# Reading a antibody's footprint on a bacterial regulator

The last residue of this target chain is a leucine, a greasy side chain at the end of a stretch rich in lysine and arginine. What should an antibody place against a spot like that, and against the loop and helices beside it? The target is a helix-turn-helix transcriptional regulator from Bacilli, a family of proteins that typically bind DNA. Nothing here was tested at the bench: the structures and the effects on binding are all computed.

Target: KSSTTTFWRNFEIFFRILKLTSTTGNPNYLSNVFKKETGEKFGDFVQNHRLEVAKKWLKETNLSVKEIAERLQYRNPQNFIRFFKKKESITPGEYRKKYL

Starting antibody Fv, heavy chain (HC) and light chain (LC): VH: QVQLQESGPGLVKPSETLSLTCTVSGGSISDYLLTWIRQPPGKGLEWIGYIYYSENTKYNPSLKSRVTISVDTSKSQFSLKLSSVTAADTAVYYCATYTVTDDDGLRVDDVWGHGTTVTVSS VL: DIQMTQSPSSVSASVGDRVTITCRASQGIYKYLAWYQQKPGKAPKLLIYAASTLQSGVPSRFSGSGSGTDFTLTISSLQPEDFATYYCQQTYSRLKTFGQGTKVEIK

Structure prediction before any mutation:
């Protein structure tokens, strides 16, 4: 809805900034620009939006935990599982079962 | 291995409630997504809904206002109630399951009952 | 709601023929597609899940392919026991939906 639309708009901004980063090679500068333009640390923005997308996919789809991790650009599923558990206090699989 | 068998009246009058039971044997009922599917004569398969762990339900939006799926763990059974039936609800009704796992996003109904025919007729 | 469209509705074929059935999803479902075989008076039997993985006990003449929106079930050399109706089902959403079916019958 409105908050979901805002999430994807911000995520599109994020990917556009990433493309520009690959041409400038200065990630600190772009992180500072992002904070100035949005009021939010780039790292916090990325983590918050990854969490929101993960929760939505777990609730609404049968995507595997591995597939979710890959689509959210984690190097391996274990990193995603640790992140998710740290934020939600339960694993992605346990979260899915709760909202089946 | 888990086995499923549907039971219930084969004839239901219009406007009444269709009530079917599926008996689960060979496994713990709480391990499965417990699903109802139907097939009108000469037509394709229509997913009705499921129940997981006695109270987590999802229903086909086109049927949601008339459908209740519930579990009786003491009898190892789950049931379908469909209210206000019409001739359009005449079908073979199947129960089906698949195992729910934490990491498996590949969830298919891989055990089916034999089906029971329900006719809605005055 | 994810709509699944199968084609053709029916196919007439002889024993030994190669038969191809297609299934199209109204939105991307990655690989979360199952194929079922149903004979008259019987419950559907799972043939293929995850688009291309054969269920245990299914003969190797059955194969599945595809991802995203377009999927194919192939029977490489049709046998007498393969005359049946075939259904695809998307398994991506909790609100699972079936295709309308494809009847494979004797020519």

Numbering runs straight along each chain as shown, not by an antibody scheme. The final leucine is L100. Near it lie K97 and R96, the loop T61–S64, and the helix that begins at V65. The starting design is the first template, and a variant replaces it only if predicted to bind better.

## The L100 end and the N62 loop

Should HC Y50→I with LC K96→N be considered a gain-of-binding variant?

Result: No, it is predicted to lose binding, so the template stays. HC Y50, in CDR-H2, rests against target L100, while LC K96, in CDR-L3, only grazes target N62. The model places neither new side chain reliably. Isoleucine has no aromatic ring, so it may cover L100 less well, but the paired mutations cannot be separated.

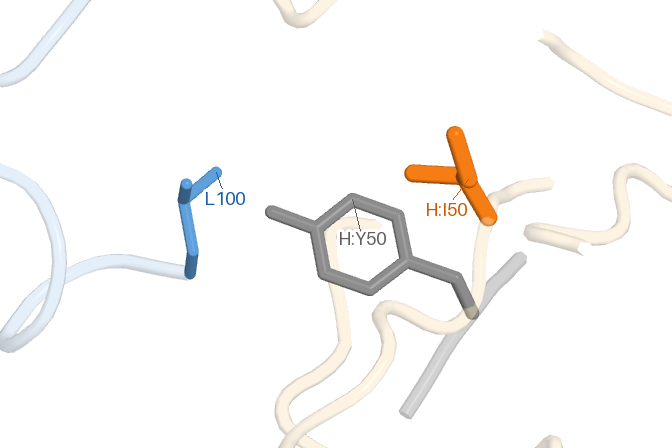
HC Y50→I in close-up, with the old side chain in gray, the new one in orange and target L100 in blue. Each close-up shows one of several predicted models, with close polar atoms joined by dashes; the text follows the consensus of the predictions, so the two can differ.

Does HC L106→I with LC R94→S impair binding to the target?

Result: Yes, binding is predicted to be impaired, and the template is kept. HC L106, in CDR-H3, has only a light touch on target N62. LC R94, in CDR-L3, does far more: its side chain hydrogen-bonds to the backbone of L58, K59 and T61 and to N62, and it also lies against L100. Serine is probably too short to span those partners. R94 does sit near the target's like-charged R96, yet removing its charge brings no predicted benefit here.

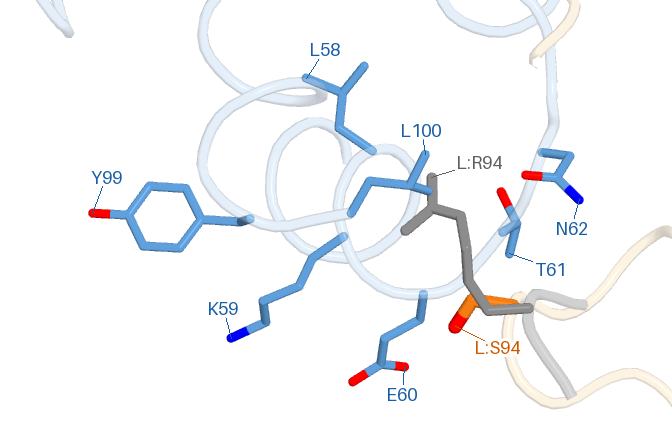
LC R94→S in close-up, with target residues L58, K59, E60, T61, N62, Y99 and L100.

Would HC D103→S with HC G105→F hurt how this binder sticks?

Result: No, likely no real effect; the prediction is about level with the template, which remains in place. Both residues are in CDR-H3. D103 lightly touches target S64 and V65, and S103 keeps only the touch on S64. G105 has slight contacts with N62, L63 and S64, whereas F105 settles against R96 and L100. The contacts do not show why that new packing earns nothing.

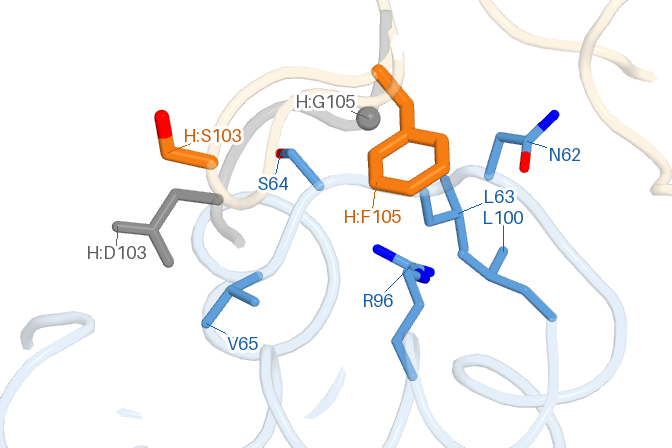
HC G105→F and HC D103→S in close-up, with target residues N62, L63, S64, V65, R96 and L100.

Should LC Y30→G with LC R94→D be considered a gain-of-binding variant?

Result: No, a loss of binding is predicted, and the template carries on. LC Y30, in CDR-L1, covers target L63 and R71; R94 holds the network just described. Neither replacement gets a dependable position. Glycine has no side chain with which to cover L63 or R71, which is a likely part of the cost, though the change at R94 may matter as much.

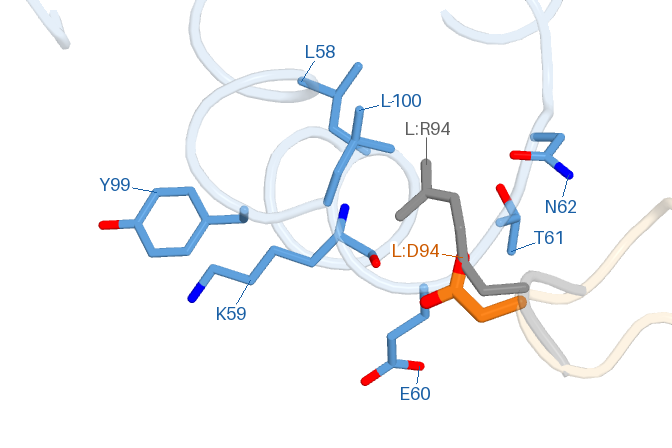
LC R94→D in close-up, laid onto the earlier design's pose, with target residues L58, K59, E60, T61, N62, Y99 and L100.

## The K97 and L100 patch

Does HC V100→R with LC R94→Y impair binding?

Result: Yes, and the predicted loss is large; the template is unchanged. HC V100, in CDR-H3, packs against target K97 and L100. Arginine there would bring a positive charge towards the positive K97, a plausible source of repulsion. On the light chain, tyrosine replaces the R94 side chain and its hydrogen bonds. Neither newcomer is placed with confidence, and the blame cannot be divided.

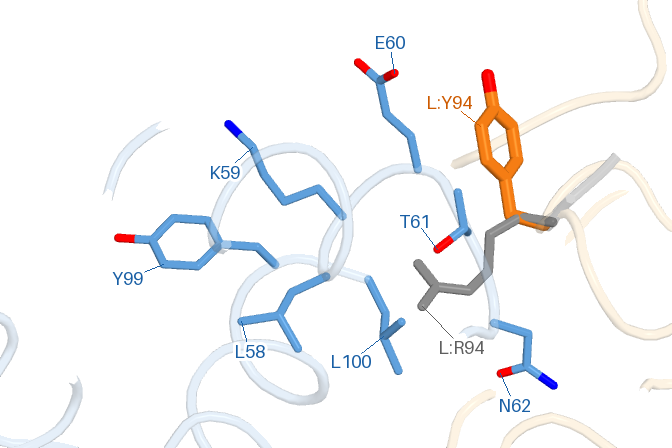
LC R94→Y in close-up, with target residues L58, K59, E60, T61, N62, Y99 and L100.

Would HC K58→F with HC V100→M hurt how the antibody holds on?

Result: Yes, it's predicted to hurt, so the template holds. HC K58, in CDR-H2, has no lasting contact with the target to lose. V100 does, on K97 and L100. Methionine is also nonpolar, so polarity is not an obvious explanation. With both new side chains uncertain in position, the contacts leave the cause open.

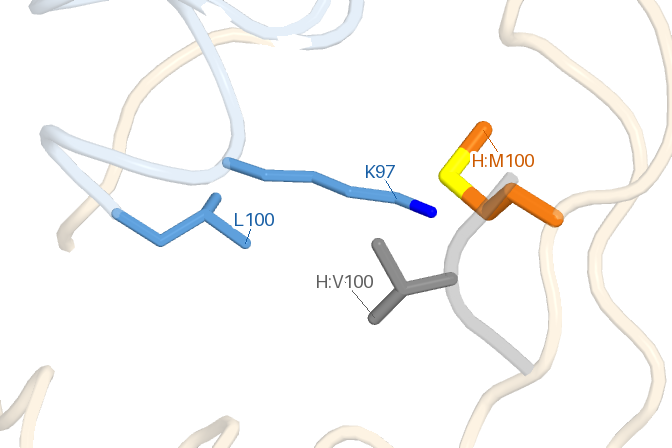
HC V100→M in close-up, laid onto the earlier design's pose, with target residues K97 and L100.

Should HC Y50→V, on its own, be considered a gain-of-binding variant?

Result: No, it is predicted to lose binding by a wide margin, and the template stands. With a single mutation, the effect belongs to this position. Y50 packs on target L100; the model gives V50 no trustworthy placement. Valine is smaller and lacks the ring, so it probably leaves L100 less covered.

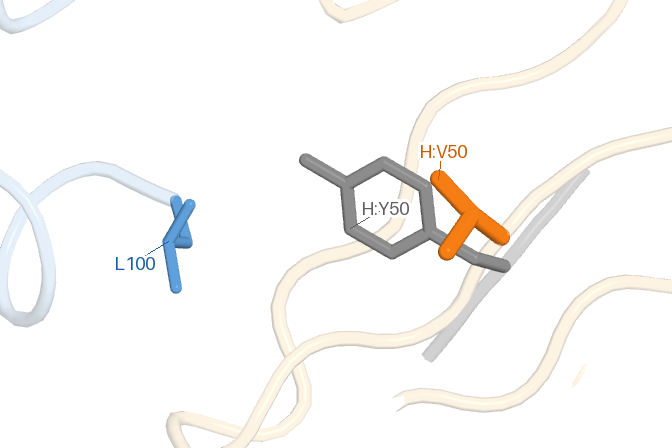
HC Y50→V in close-up, laid onto the earlier design's pose, with target L100.

Does HC G105→S with LC R94→Q impair binding of this binder?

Result: Yes, impaired binding is predicted, with no change of template. G105 makes only faint contacts with target N62, L63 and S64, while R94 anchors to L58, K59, T61 and N62. Glutamine can still hydrogen-bond, but it is shorter than arginine and uncharged, so it may not reach the same set. The model shows no settled pose for either new residue, and the pair was not split.

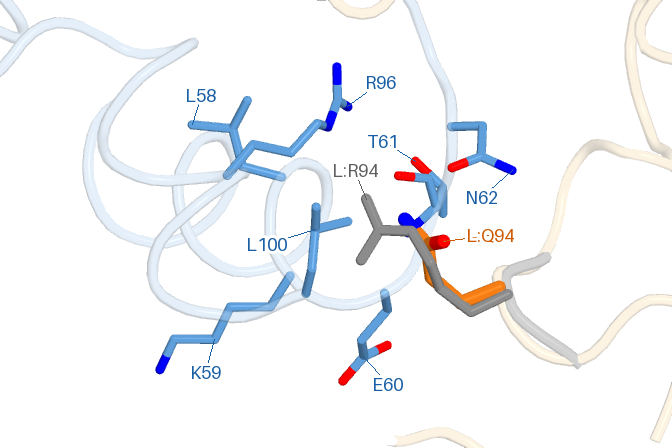
LC R94→Q in close-up, laid onto the earlier design's pose, with target residues L58, K59, E60, T61, N62, R96 and L100.

Would HC Y50→E with HC D103→L hurt binding?

Result: Yes, weaker binding is predicted, and the template survives. Y50 gives up its packing on target L100, and D103 its slight touch on S64 and V65; no clear pose replaces either. A charged glutamate is a poor match for greasy L100, which may account for some of the loss. The part played by L103 is unresolved.

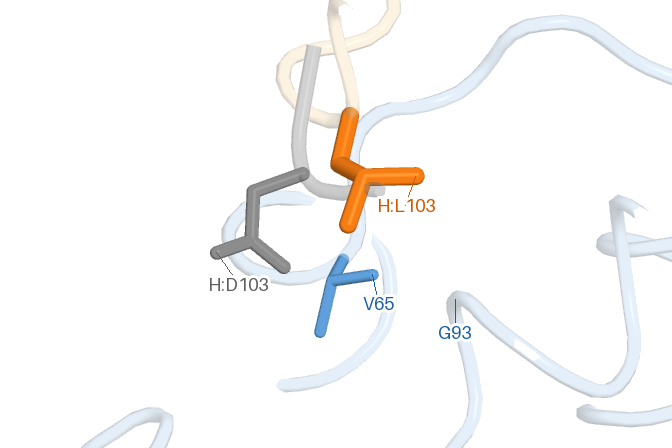
HC D103→L in close-up, with target residues V65 and G93.

## The loop and the helix after it

Should HC N56→V with LC Y92→K be considered a gain-of-binding variant?

Result: No, a large loss is predicted, and the template is retained. HC N56, in CDR-H2, packs on target L100. LC Y92, in CDR-L3, packs on T61 and L63 and shares a backbone-to-backbone hydrogen bond with N62. Neither new side chain can be located confidently. Lysine lacks tyrosine's aromatic ring, so it probably covers L63 less well, but N56→V may contribute too.

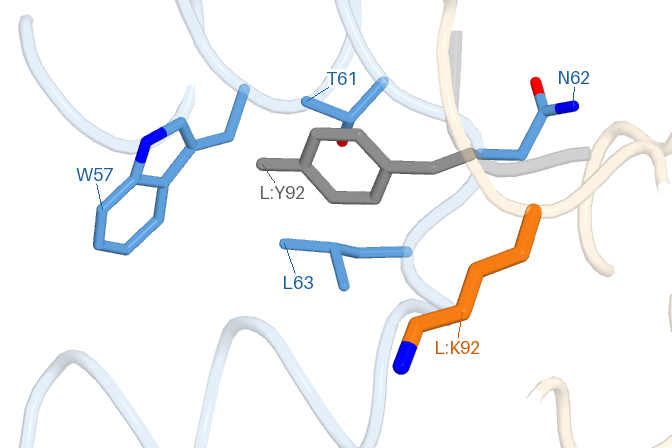
LC Y92→K in close-up, with target residues W57, T61, N62 and L63.

Does HC D103→Y with LC Y32→H impair binding?

Result: No, binding is predicted to improve, and this variant becomes the template. Y103 now packs on target I81, and its backbone hydrogen-bonds to S64. In CDR-L1, Y32 had packed on N62 and L63 and bonded to the backbone of S64; H32 keeps L63 and instead packs on and hydrogen-bonds to E67. Elsewhere, HC D102 gains a backbone pairing with V65 but loses its salt bridge with K97, HC V100 leaves K97, and HC L106 packs on E67. An aromatic ring suits nonpolar I81 better than aspartate would, a likely help, but the two mutations share the credit.

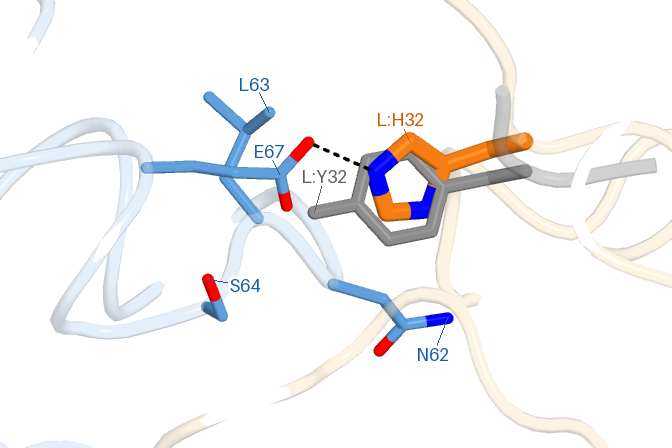
LC Y32→H in close-up, with target residues N62, L63, S64 and E67.

Would HC L106→K with HC D110→E hurt how this binder sticks?

Result: No, it should help, according to the prediction, and the pair is carried forward in a new template. The reason is hard to see. L106 gives up its packing on target E67, and K106 finds no steady partner. Residue 110 has none before or after. HC V100 returns to K97, while the Y103 backbone loses its bond to S64. These contacts do not explain the gain.

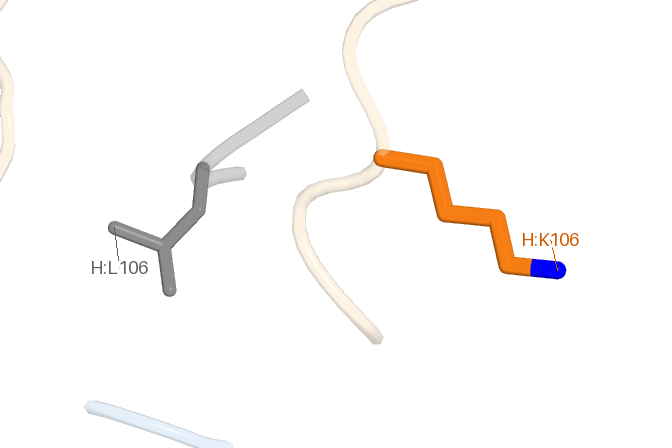
HC L106→K in close-up, with the old binder laid onto the new pose and no target residue close enough to be drawn.

Should LC S93→I, made alone, be considered a gain-of-binding variant?

Result: Yes, it is predicted to gain binding, and it joins the template. S93, in CDR-L3, had a backbone hydrogen bond to target N62. I93 lacks it and makes only light contact with E60, T61 and N62. Isoleucine's larger nonpolar surface may help, but such slight contacts make that a tentative reading. The credit, at least, belongs to this mutation alone.

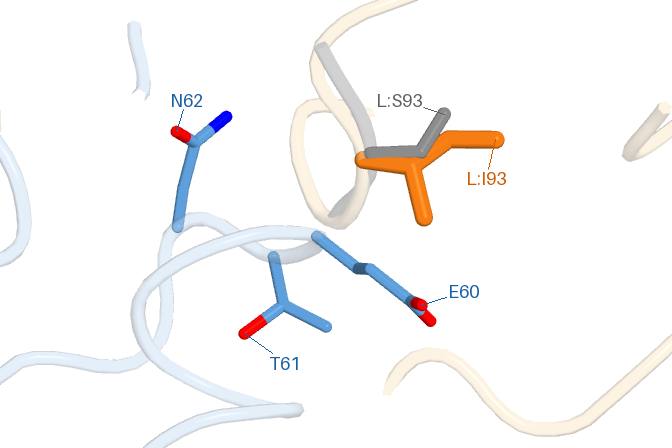
LC S93→I in close-up, with target residues E60, T61 and N62.

## From L63 across to I81

Does HC D104→Q with LC Y30→Q impair binding?

Result: Yes, severely, by prediction, and the template does not move. HC D104, in CDR-H3, brushes target S64 and K66; Q104 brushes only S64. LC Y30 covers L63 and R71, but Q30 keeps only R71. New backbone hydrogen bonds from HC Y103 to S64 and from LC I93 to N62 do not make up the difference. Polar glutamine is probably a poorer cover for L63 than tyrosine, though D104→Q could share the blame.

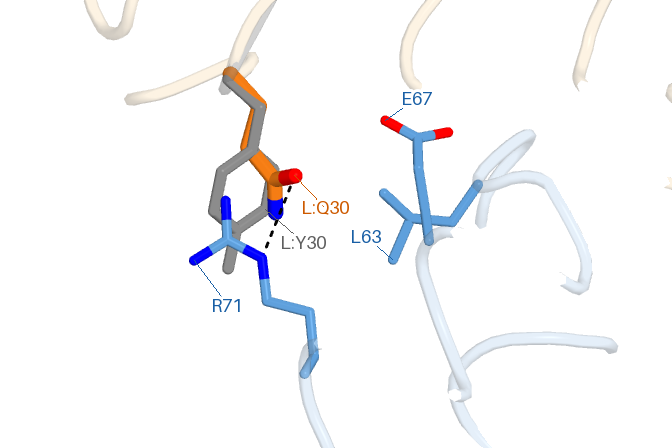
LC Y30→Q in close-up, with target residues L63, E67 and R71.

Would HC L33→F with HC Y103→W hurt binding?

Result: Yes, it's predicted to hurt, so the template is kept. F33, in CDR-H1, packs on target L100, where L33 only grazed it. W103 still packs on V65, K66, P77 and I81, and its backbone adds a bond to S64 but drops V65. HC D102 gains a salt bridge with R96 and a backbone pairing with V65, and LC I93 a backbone bond to N62. Against that, HC V100 leaves K97 and L100, and HC T101 loses its bond to the backbone of N62. The bulkier rings may disturb those neighbors; which one matters more is unknown.

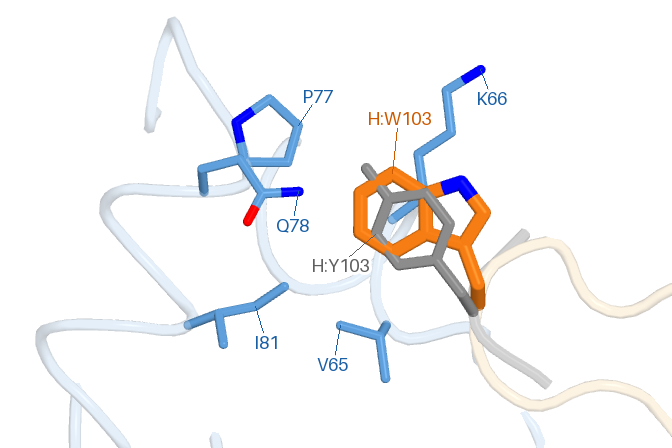
HC Y103→W in close-up, with target residues V65, K66, P77, Q78 and I81.

The overall best is therefore the template that includes LC I93, along with HC Y103, K106 and E110 and LC H32. It is predicted to bind far better than the starting design, with moderate confidence in its modelled interface.

Final design: VH: QVQLQESGPGLVKPSETLSLTCTVSGGSISDYLLTWIRQPPGKGLEWIGYIYYSENTKYNPSLKSRVTISVDTSKSQFSLKLSSVTAADTAVYYCATYTVTDYDGKRVDEVWGHGTTVTVSS VL: DIQMTQSPSSVSASVGDRVTITCRASQGIYKHLAWYQQKPGKAPKLLIYAASTLQSGVPSRFSGSGSGTDFTLTISSLQPEDFATYYCQQTYIRLKTFGQGTKVEIK

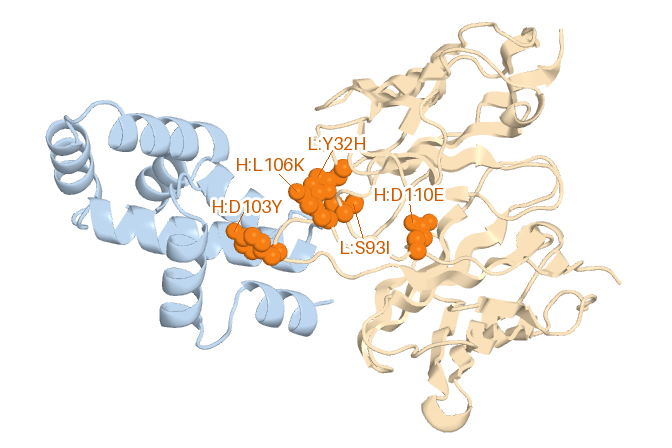
The whole final complex, with the target in pale blue, the binder in pale orange and the side chains that differ from the start as orange spheres.

## What this target wants from a binder

For L100, the predictions favor an aromatic side chain at HC Y50: valine alone is costly, and isoleucine and glutamate also lose in pairs. HC V100 is best left as valine beside K97 and L100, since arginine and methionine both accompany losses.

For the N62 loop, keep LC R94, whose long side chain reaches several backbone positions. Serine, aspartate, tyrosine and glutamine all come with losses, though always alongside another mutation. Keep tyrosine at LC Y30 and Y92 to cover L63, with the same caution. Isoleucine at LC 93 is favored on its own evidence.

Towards the helices, tyrosine at HC 103 suits the surface around V65 and I81, and histidine at LC 32 can meet E67; their gain was seen only together. Serine at 103 was neutral in its pair, while leucine and tryptophan appeared in losing ones. HC K106 and E110 are favored as a pair, for reasons the contacts do not reveal.

What should be avoided? Small or charged replacements at HC Y50, added positive charge near K97, and the assumption that a new contact must pay: F105 and F33 both gained packing on L100 without a predicted benefit for their variants.